# Fitting a minibinder to a DUF5330 protein

A tryptophan sat on one helix of the target, a DUF5330 domain-containing protein from Hyphomicrobiales, with a leucine-rich surface and a glycine-rich loop nearby. This was the site faced by our 80-residue minibinder.

The target sequence: MFRIVCAIGLSCLSATIAYGQSPRFCRNSVAPGEEIETRFMGIGYALLMHALAEKYCGAEPAPMAPKFLGHLKRQGCGPETEIYRDVEMSISKLDGANLKLLAQGGGPGLSLSERQAQDWAASASKELGGCERLIKLHNSEPESWQ

The starting binder: VFFFFNFSDNNLGLLFFRIMSLIIRVKQLKKQIKEGKLSPEEKKEAKEQIKEAKEIIKELAKKVPPNSGEDIKKLIKEVE

Structure prediction before any mutation:
Amino acid sequence: MFRIVCAIGLSCLSATIAYGQSPRFCRNSVAPGEEIETRFMGIGYALLMHALAEKYCGAEPAPMAPKFLGHLKRQGCGPETEIYRDVEMSISKLDGANLKLLAQGGGPGLSLSERQAQDWAASASKELGGCERLIKLHNSEPESWQ
Amino acid sequence: VFFFFNFSDNNLGLLFFRIMSLIIRVKQLKKQIKEGKLSPEEKKEAKEQIKEAKEIIKELAKKVPPNSGEDIKKLIKEVE
């Protein structure tokens, strides 16, 4: 088992950039036979939770780029890596998003009224543990979100 | 044209974000239909949105790596 604990431990920091290559856990592409770090799913989950905390639950706006990108850099995935660039793009696209865009999931033909987006956000917040929990996580550091 | 996140096939964080958002929408719509409080027109719209969301989830699921976490695979299966 090559995942989770290694991603937390200091040994993952030794996975520095070799000339011309980024570490495997810093790539978002998966070749046949490769394993992917489960924290990519956790990043997507955290992005949803933070967006709901700010856009529905009333949390204070927080600078998500320092939190997410700083976390990746501390794990050995600097600005030159695929995951850093993809997370940077994700945060950029989520900046300014309203509840309708969050609820639509980017699907063609899926359209919501403002009321439907509010109803979605209420359901999503409840499923993810409620607004009190989402605000608490929003104010915490990424290393504690596991 | 959607603002959501079709700019890179390799953006796994946004891929999971999109899938989770749509799964929550499908679950919500199914609950509303079961509760029976929707007008006939609202019920028709909800069924159409479930159908569209399932199609998008199906296409996005093709991009989920086989070694991804079991939680997202379970969620996708629940709304199929």

All structures here were computed rather than measured, so every effect on binding is a prediction too. A script chose the swaps, and each mutant was compared with the baseline, the best design up to that point. Swaps carried forward only when a mutant became the baseline. Swapped residues always belong to the binder, and the partners they touch belong to the target.

## The flanks of the binder

We began with Q49→E/P65→T. Q49, on helix 3, lay against target L110 and hydrogen-bonded to the S111 backbone, while P65, in a loop, grazed I36. The model judged this mutant less likely to bind and could not place it reliably. Glutamate lacks glutamine's hydrogen-bond donor, which may have mattered, although losing the proline could also have loosened its loop.

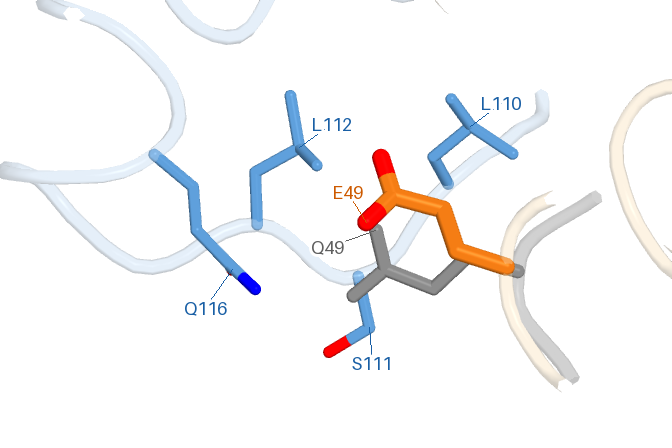
Q49→E beside target L110, S111, L112 and Q116, with the old side chain gray, the new one orange and target residues blue. Dashes in these pictures mark polar contacts in a single prediction; a bond that most other predictions lack is treated as absent in the text.

V1→N changed the binder's first residue, which had no lasting contact with the target. The predicted chance of binding stayed about the same, and so did the baseline. Asparagine found no partner either, so this tip probably contributed little, though some contacts rearranged elsewhere.

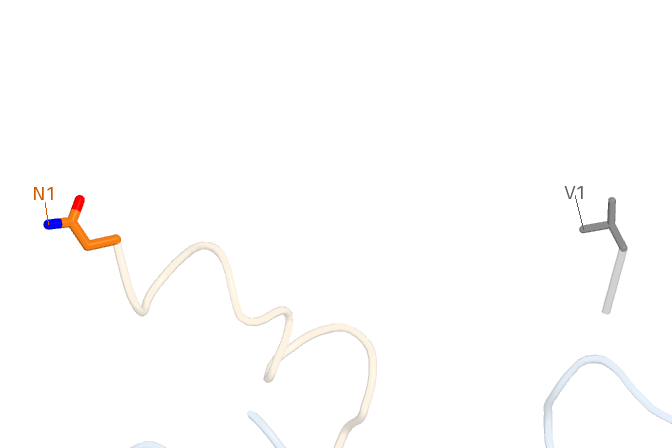
V1→N, with the old binder laid onto the new pose and no target residue near enough to draw.

## The central helix and its neighbors

L14→A/Q28→A shortened two side chains on helix 2. L14 had touched target S90, and Q28 had rested against W120 and S123 while hydrogen-bonding to the D119 backbone. Binding became less likely, by the model. No dependable arrangement emerged, plausibly because alanine could not reach those partners, but either swap might have been responsible.

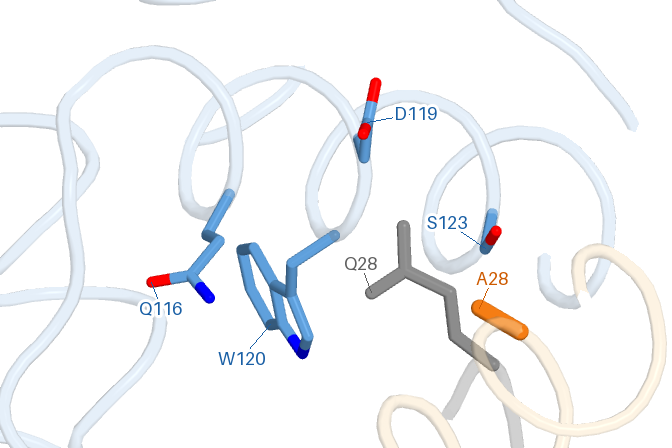
Q28→A with target Q116, D119, W120 and S123.

In F17→M/I56→T, the original phenylalanine sat among target L47, L48, L94 and L102, while I56, on helix 3, brushed P108. This mutant was predicted less likely to bind, and its placement was uncertain. Flexible methionine may have fitted the leucine cluster poorly, or polar threonine may have unsettled helix 3.

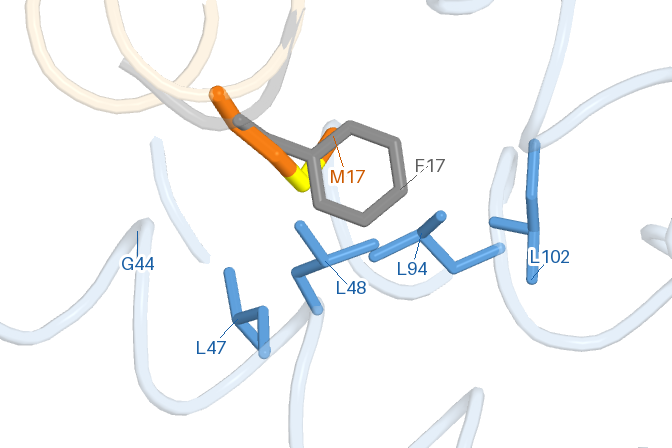
F17→M among target G44, L47, L48, L94 and L102.

F2→Y/L14→Y introduced two tyrosines. F2, on helix 1, had contacted target P108, and L14 had contacted S90. The model found the mutant more likely to bind, and it became the baseline. Y2 held no steady contact, but Y14 spread across S90, K93, L94 and G106, hydrogen-bonding to the G106 backbone and, through its own backbone, to S90. A ring with a polar tip seems suited to bridging the target's helix and loop, though this swap was never tested alone.

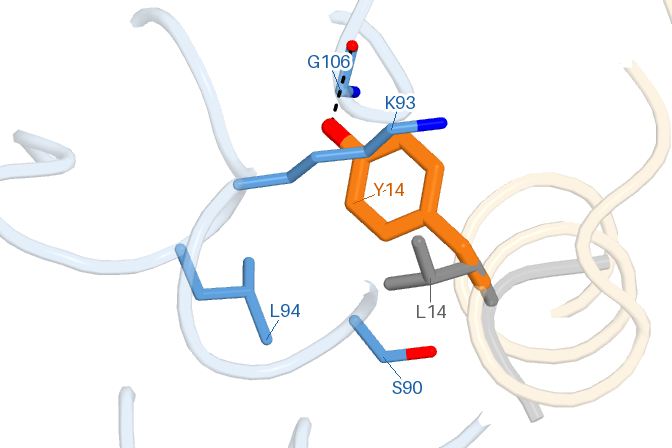
L14→Y with target S90, K93, L94 and G106.

L75→N put an amide on helix 4, where leucine had only skimmed target Y45. The mutant was far less likely to bind, by the model, and had no trustworthy position on the target. So faint a contact hardly explains that result. Perhaps the leucine helped hold the binder's own helices together.

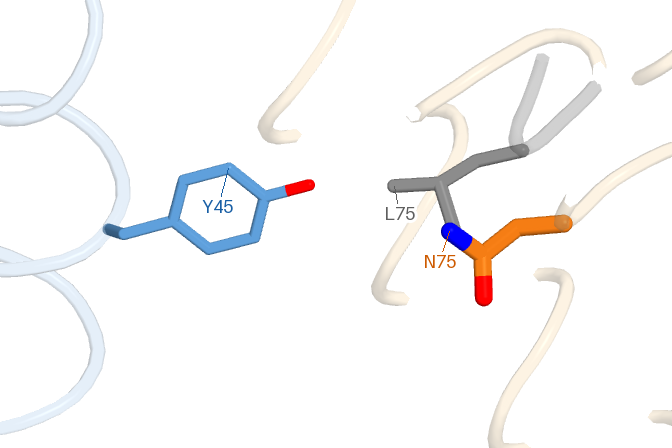
L75→N near target Y45.

Y14→Q/F16→V replaced the tyrosine spanning target S90, K93, L94 and G106, along with the phenylalanine lying against F40 and M41. Predicted binding became far less likely. The model offered no reliable complex to inspect, but removing both rings presumably stripped much of the contact surface from this end of helix 2.

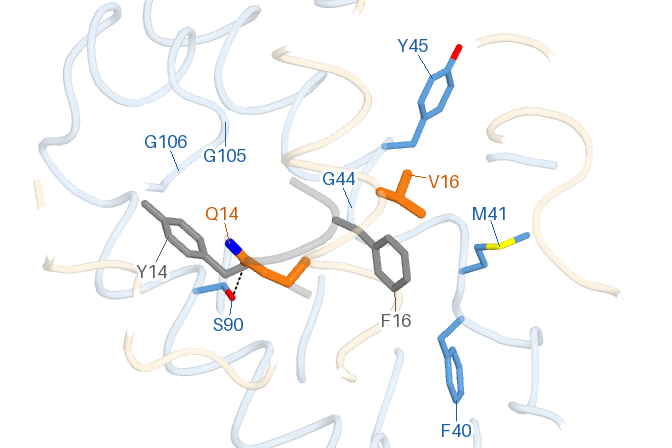
Y14→Q/F16→V with target F40, M41, G44, Y45, S90, G105 and G106.

L12→R/Y14→Q paired the same tyrosine swap with a change at L12, which touched target N28 and F40 and bonded through its backbone to D86. This mutant came out less likely to bind in the model, with its placement unresolved. The shared glutamine is a natural suspect, although a charged arginine beside F40 could have carried its own cost.

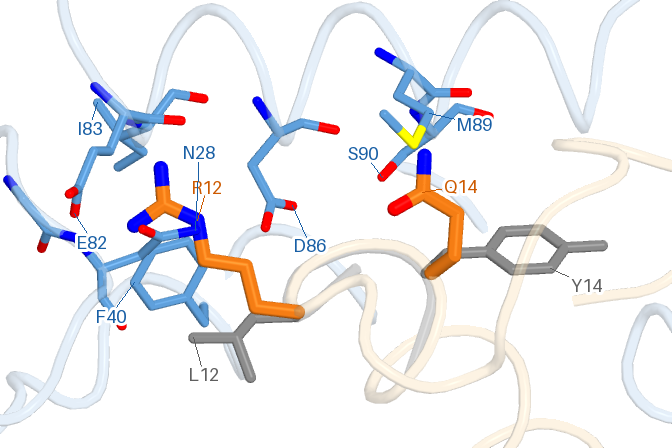
L12→R/Y14→Q laid onto the earlier design's pose, near target residues including N28, F40, D86 and S90.

## Between the target's long loop and its helices

L22→R/A53→I enlarged two residues facing the loop: L22 lay against target G105, and A53 against L110. The model rated binding less likely. R22 hydrogen-bonded to the Q104 backbone and I53 still met L110, but the binder shifted. Its N11 lost target M89, and its L12 lost both N28 and the bond to D86. Those distant losses may have outweighed the local gain.

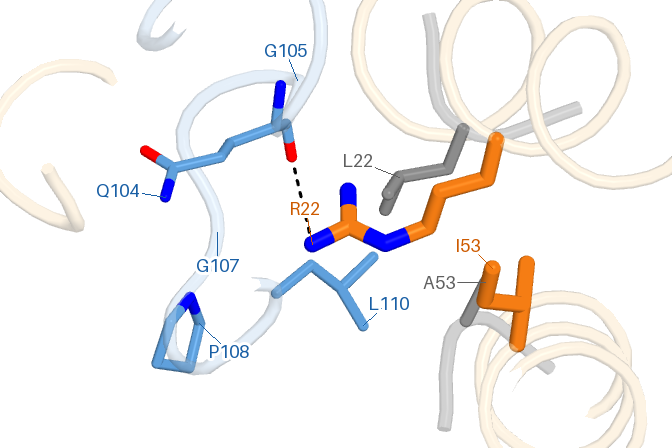
L22→R/A53→I beside target Q104, G105, G107, P108 and L110.

Next came M20→V/Q49→I. M20 had contacted target M41 and Y45, and Q49 had bonded to the S111 backbone. By prediction, this pair was less likely to bind. The binder moved, V20 kept only Y45, and I49 merely grazed L110 and Q116. Shorter reach at one position and a missing amide at the other could both have contributed.

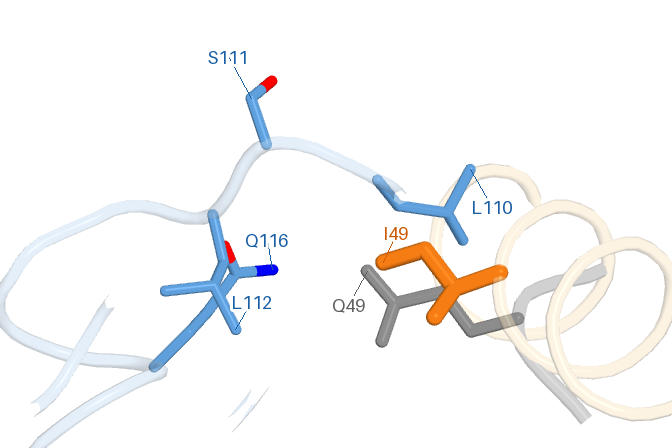
Q49→I with target L110, S111, L112 and Q116.

I24→F changed a single helix 2 residue, which had touched target W120 and A124. Modeled binding became more likely, and F24 joined the baseline. The ring reached Y45, L48, A124, E127 and L128, suggesting that it filled a space between two target helices that isoleucine had left open. Elsewhere, binder N11 gained a hydrogen bond to K93, while binder Q49 lost its bond to S111.

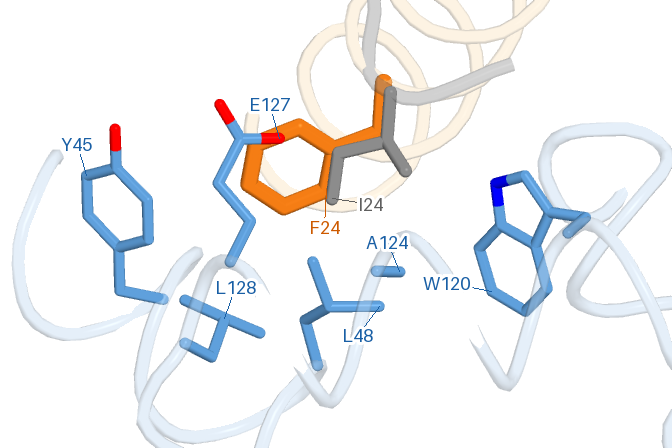
I24→F among target Y45, L48, W120, A124, E127 and L128.

Q49→L removed an amide that by now was hydrogen-bonding to target Q116. The mutant was less likely to bind, according to the model. Leucine settled against L112, and among other rearrangements binder S21 lost its bond to W120 and binder K27 its salt bridge with E127. Together with the glutamate and isoleucine mutants, this single swap suggested that position 49 preferred a neutral hydrogen-bonding side chain.

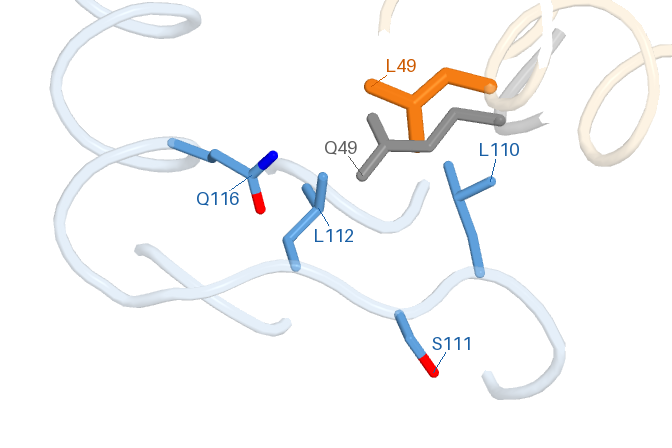
Q49→L beside target L110, S111, L112 and Q116.

## The hydrophobic floor of the site

In Y2→N/M20→F, the outgoing tyrosine had no regular partner, while the methionine lay across target M41, G44 and Y45. The model considered this mutant more likely to bind, so both swaps were kept. N2 remained unengaged, F20 met the same residues as methionine, and binder Q28 gained contact with W120. A rigid ring may have covered the patch better, but the contacts alone did not settle the cause.

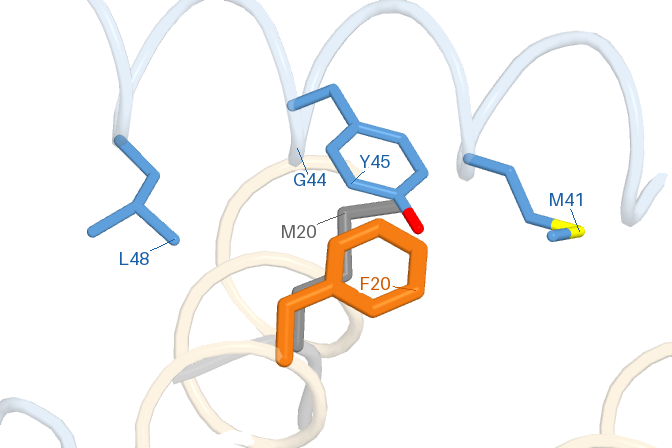
M20→F with target M41, G44, Y45 and L48.

V1→T/F24→K altered the free tip and the ring lodged among target Y45, L48, A124, E127 and L128. Binding was far less likely in the model, which produced no convincing complex. Since an earlier swap at position 1 had made little difference, the likelier cause was placing lysine's charge in a largely hydrophobic space, even with E127 nearby.

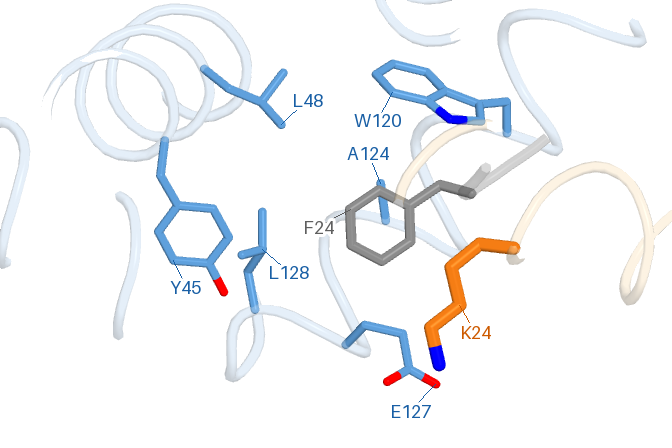
F24→K among target Y45, L48, W120, A124, E127 and L128.

F17→I/E52→Q revisited the phenylalanine amid target L47, L48, L94 and L102, and neutralized a helix 3 glutamate resting on L110. This mutant became the baseline, being more likely to bind by the model. I17 contacted G44, L47 and L94, Q52 stayed on L110, and binder Q28 regained its bond to the D119 backbone. Compact, branched isoleucine may have fitted better than phenylalanine or methionine, or removing a charge beside L110 may have supplied the benefit.

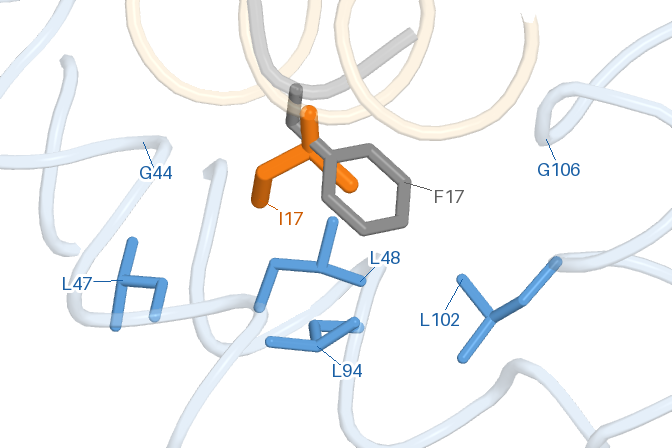
F17→I with target G44, L47, L48, L94, L102 and G106.

## The patch around target F40 and D86

G13→V added a side chain where glycine had offered just a backbone hydrogen bond to target D86. The modeled likelihood of binding was essentially unchanged, and glycine stayed. Valine touched F40, I43, D86 and V87, but the backbone bond disappeared, as did a hydrogen bond from binder N11 to D86. Added packing and lost polar contacts may have canceled out.

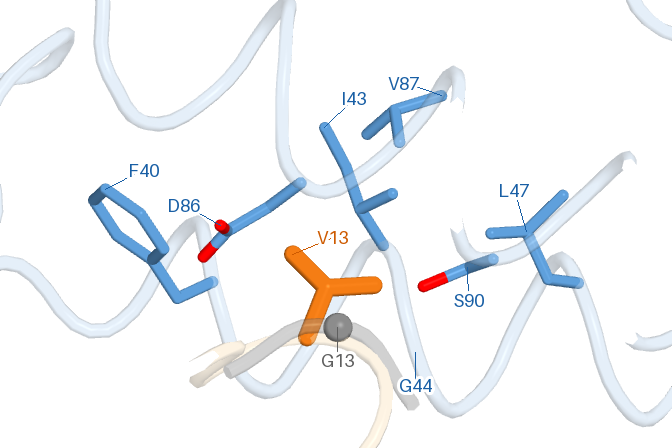
G13→V among target F40, I43, G44, L47, D86, V87 and S90.

With F7→L/L12→W, the old F7 had no persistent partner, while L12 met target N28 and F40 and bonded through its backbone to D86. The model found the mutant about as likely to bind, so neither swap was retained. L7 stayed unengaged, and W12 kept leucine's contacts while adding I36. Apparently there was room for a larger hydrophobic group, with little reward for it.

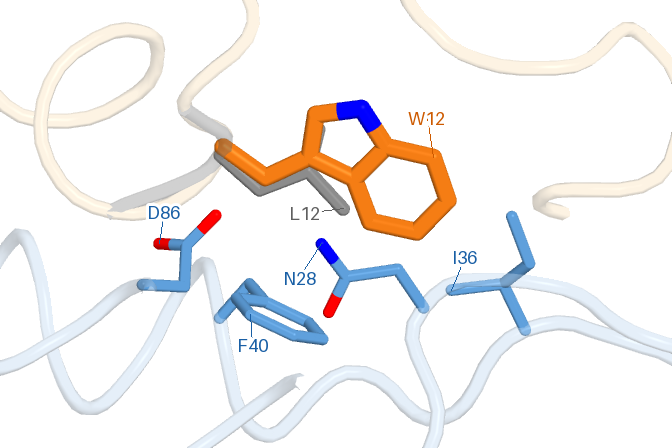
L12→W with target N28, I36, F40 and D86.

## Around target W120 and M41

R25→L/S68→E replaced a helix 2 arginine lying against target L112 and W120, and a loop serine in glancing contact with I36. Binding was predicted to be more likely, and both swaps entered the baseline. L25 touched L110, L112 and W120, while E68 hydrogen-bonded to the M41 backbone. Binder Q28 traded its bond to D119 for one to S123, and binder Q32 bonded to D119. Leucine plausibly suited the nonpolar surroundings of the tryptophan, and glutamate may have anchored the binder's loop, but their contributions could not be separated.

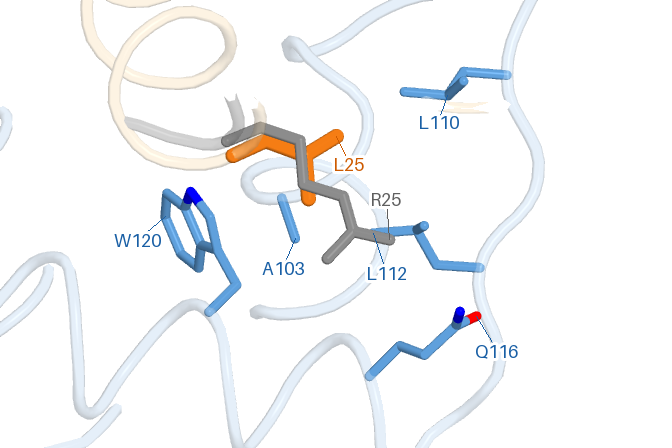
R25→L with target A103, L110, L112, Q116 and W120.

## The interface as a whole

That mutant was the best design overall, and far more likely to bind than the start, by the model, with a confidently predicted interface. It carried F2→N/L14→Y/F17→I/M20→F/I24→F/R25→L/E52→Q/S68→E.

The final binder: VNFFFNFSDNNLGYLFIRIFSLIFLVKQLKKQIKEGKLSPEEKKEAKEQIKQAKEIIKELAKKVPPNEGEDIKKLIKEVE

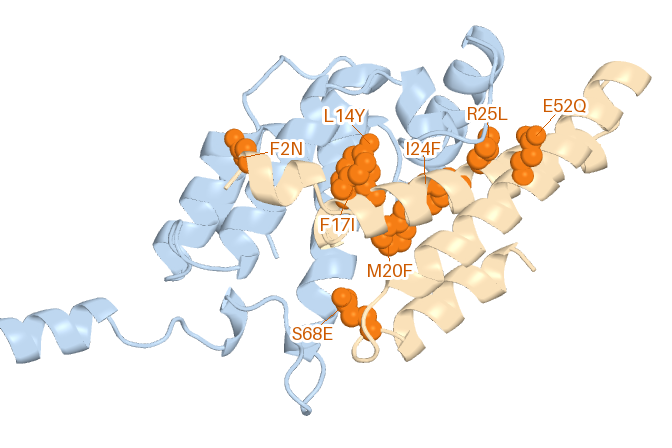
The final complex, with the target pale blue, the binder pale orange and side chains that differ from the start as orange spheres.

The predictions favored a binder whose helix 2 presented a broad hydrophobic face. Aromatic rings at 16 and 20 covered target F40, M41 and Y45, isoleucine at 17 met the leucine cluster, and leucine at 25 lay against W120. Tyrosine at 14 linked the target's S90 region to its glycine-rich loop. Phenylalanine at 24, between target L48 and L128, had the clearest support, since the other retained swaps arrived in pairs.

Around that face, the favored designs kept polar partners: binder N11 for target D86 and S90, K27 for E127, Q28 and Q32 for S123 and D119, Q49 for S111 and Q116, and E68 for the M41 backbone. Extra bulk at 12 or 13 brought no evident gain. The predictions argued against leucine at 49 and asparagine at 75 and, less directly, against shrinking 14, 16 or 20 or putting a positive charge at 12, 22 or especially 24.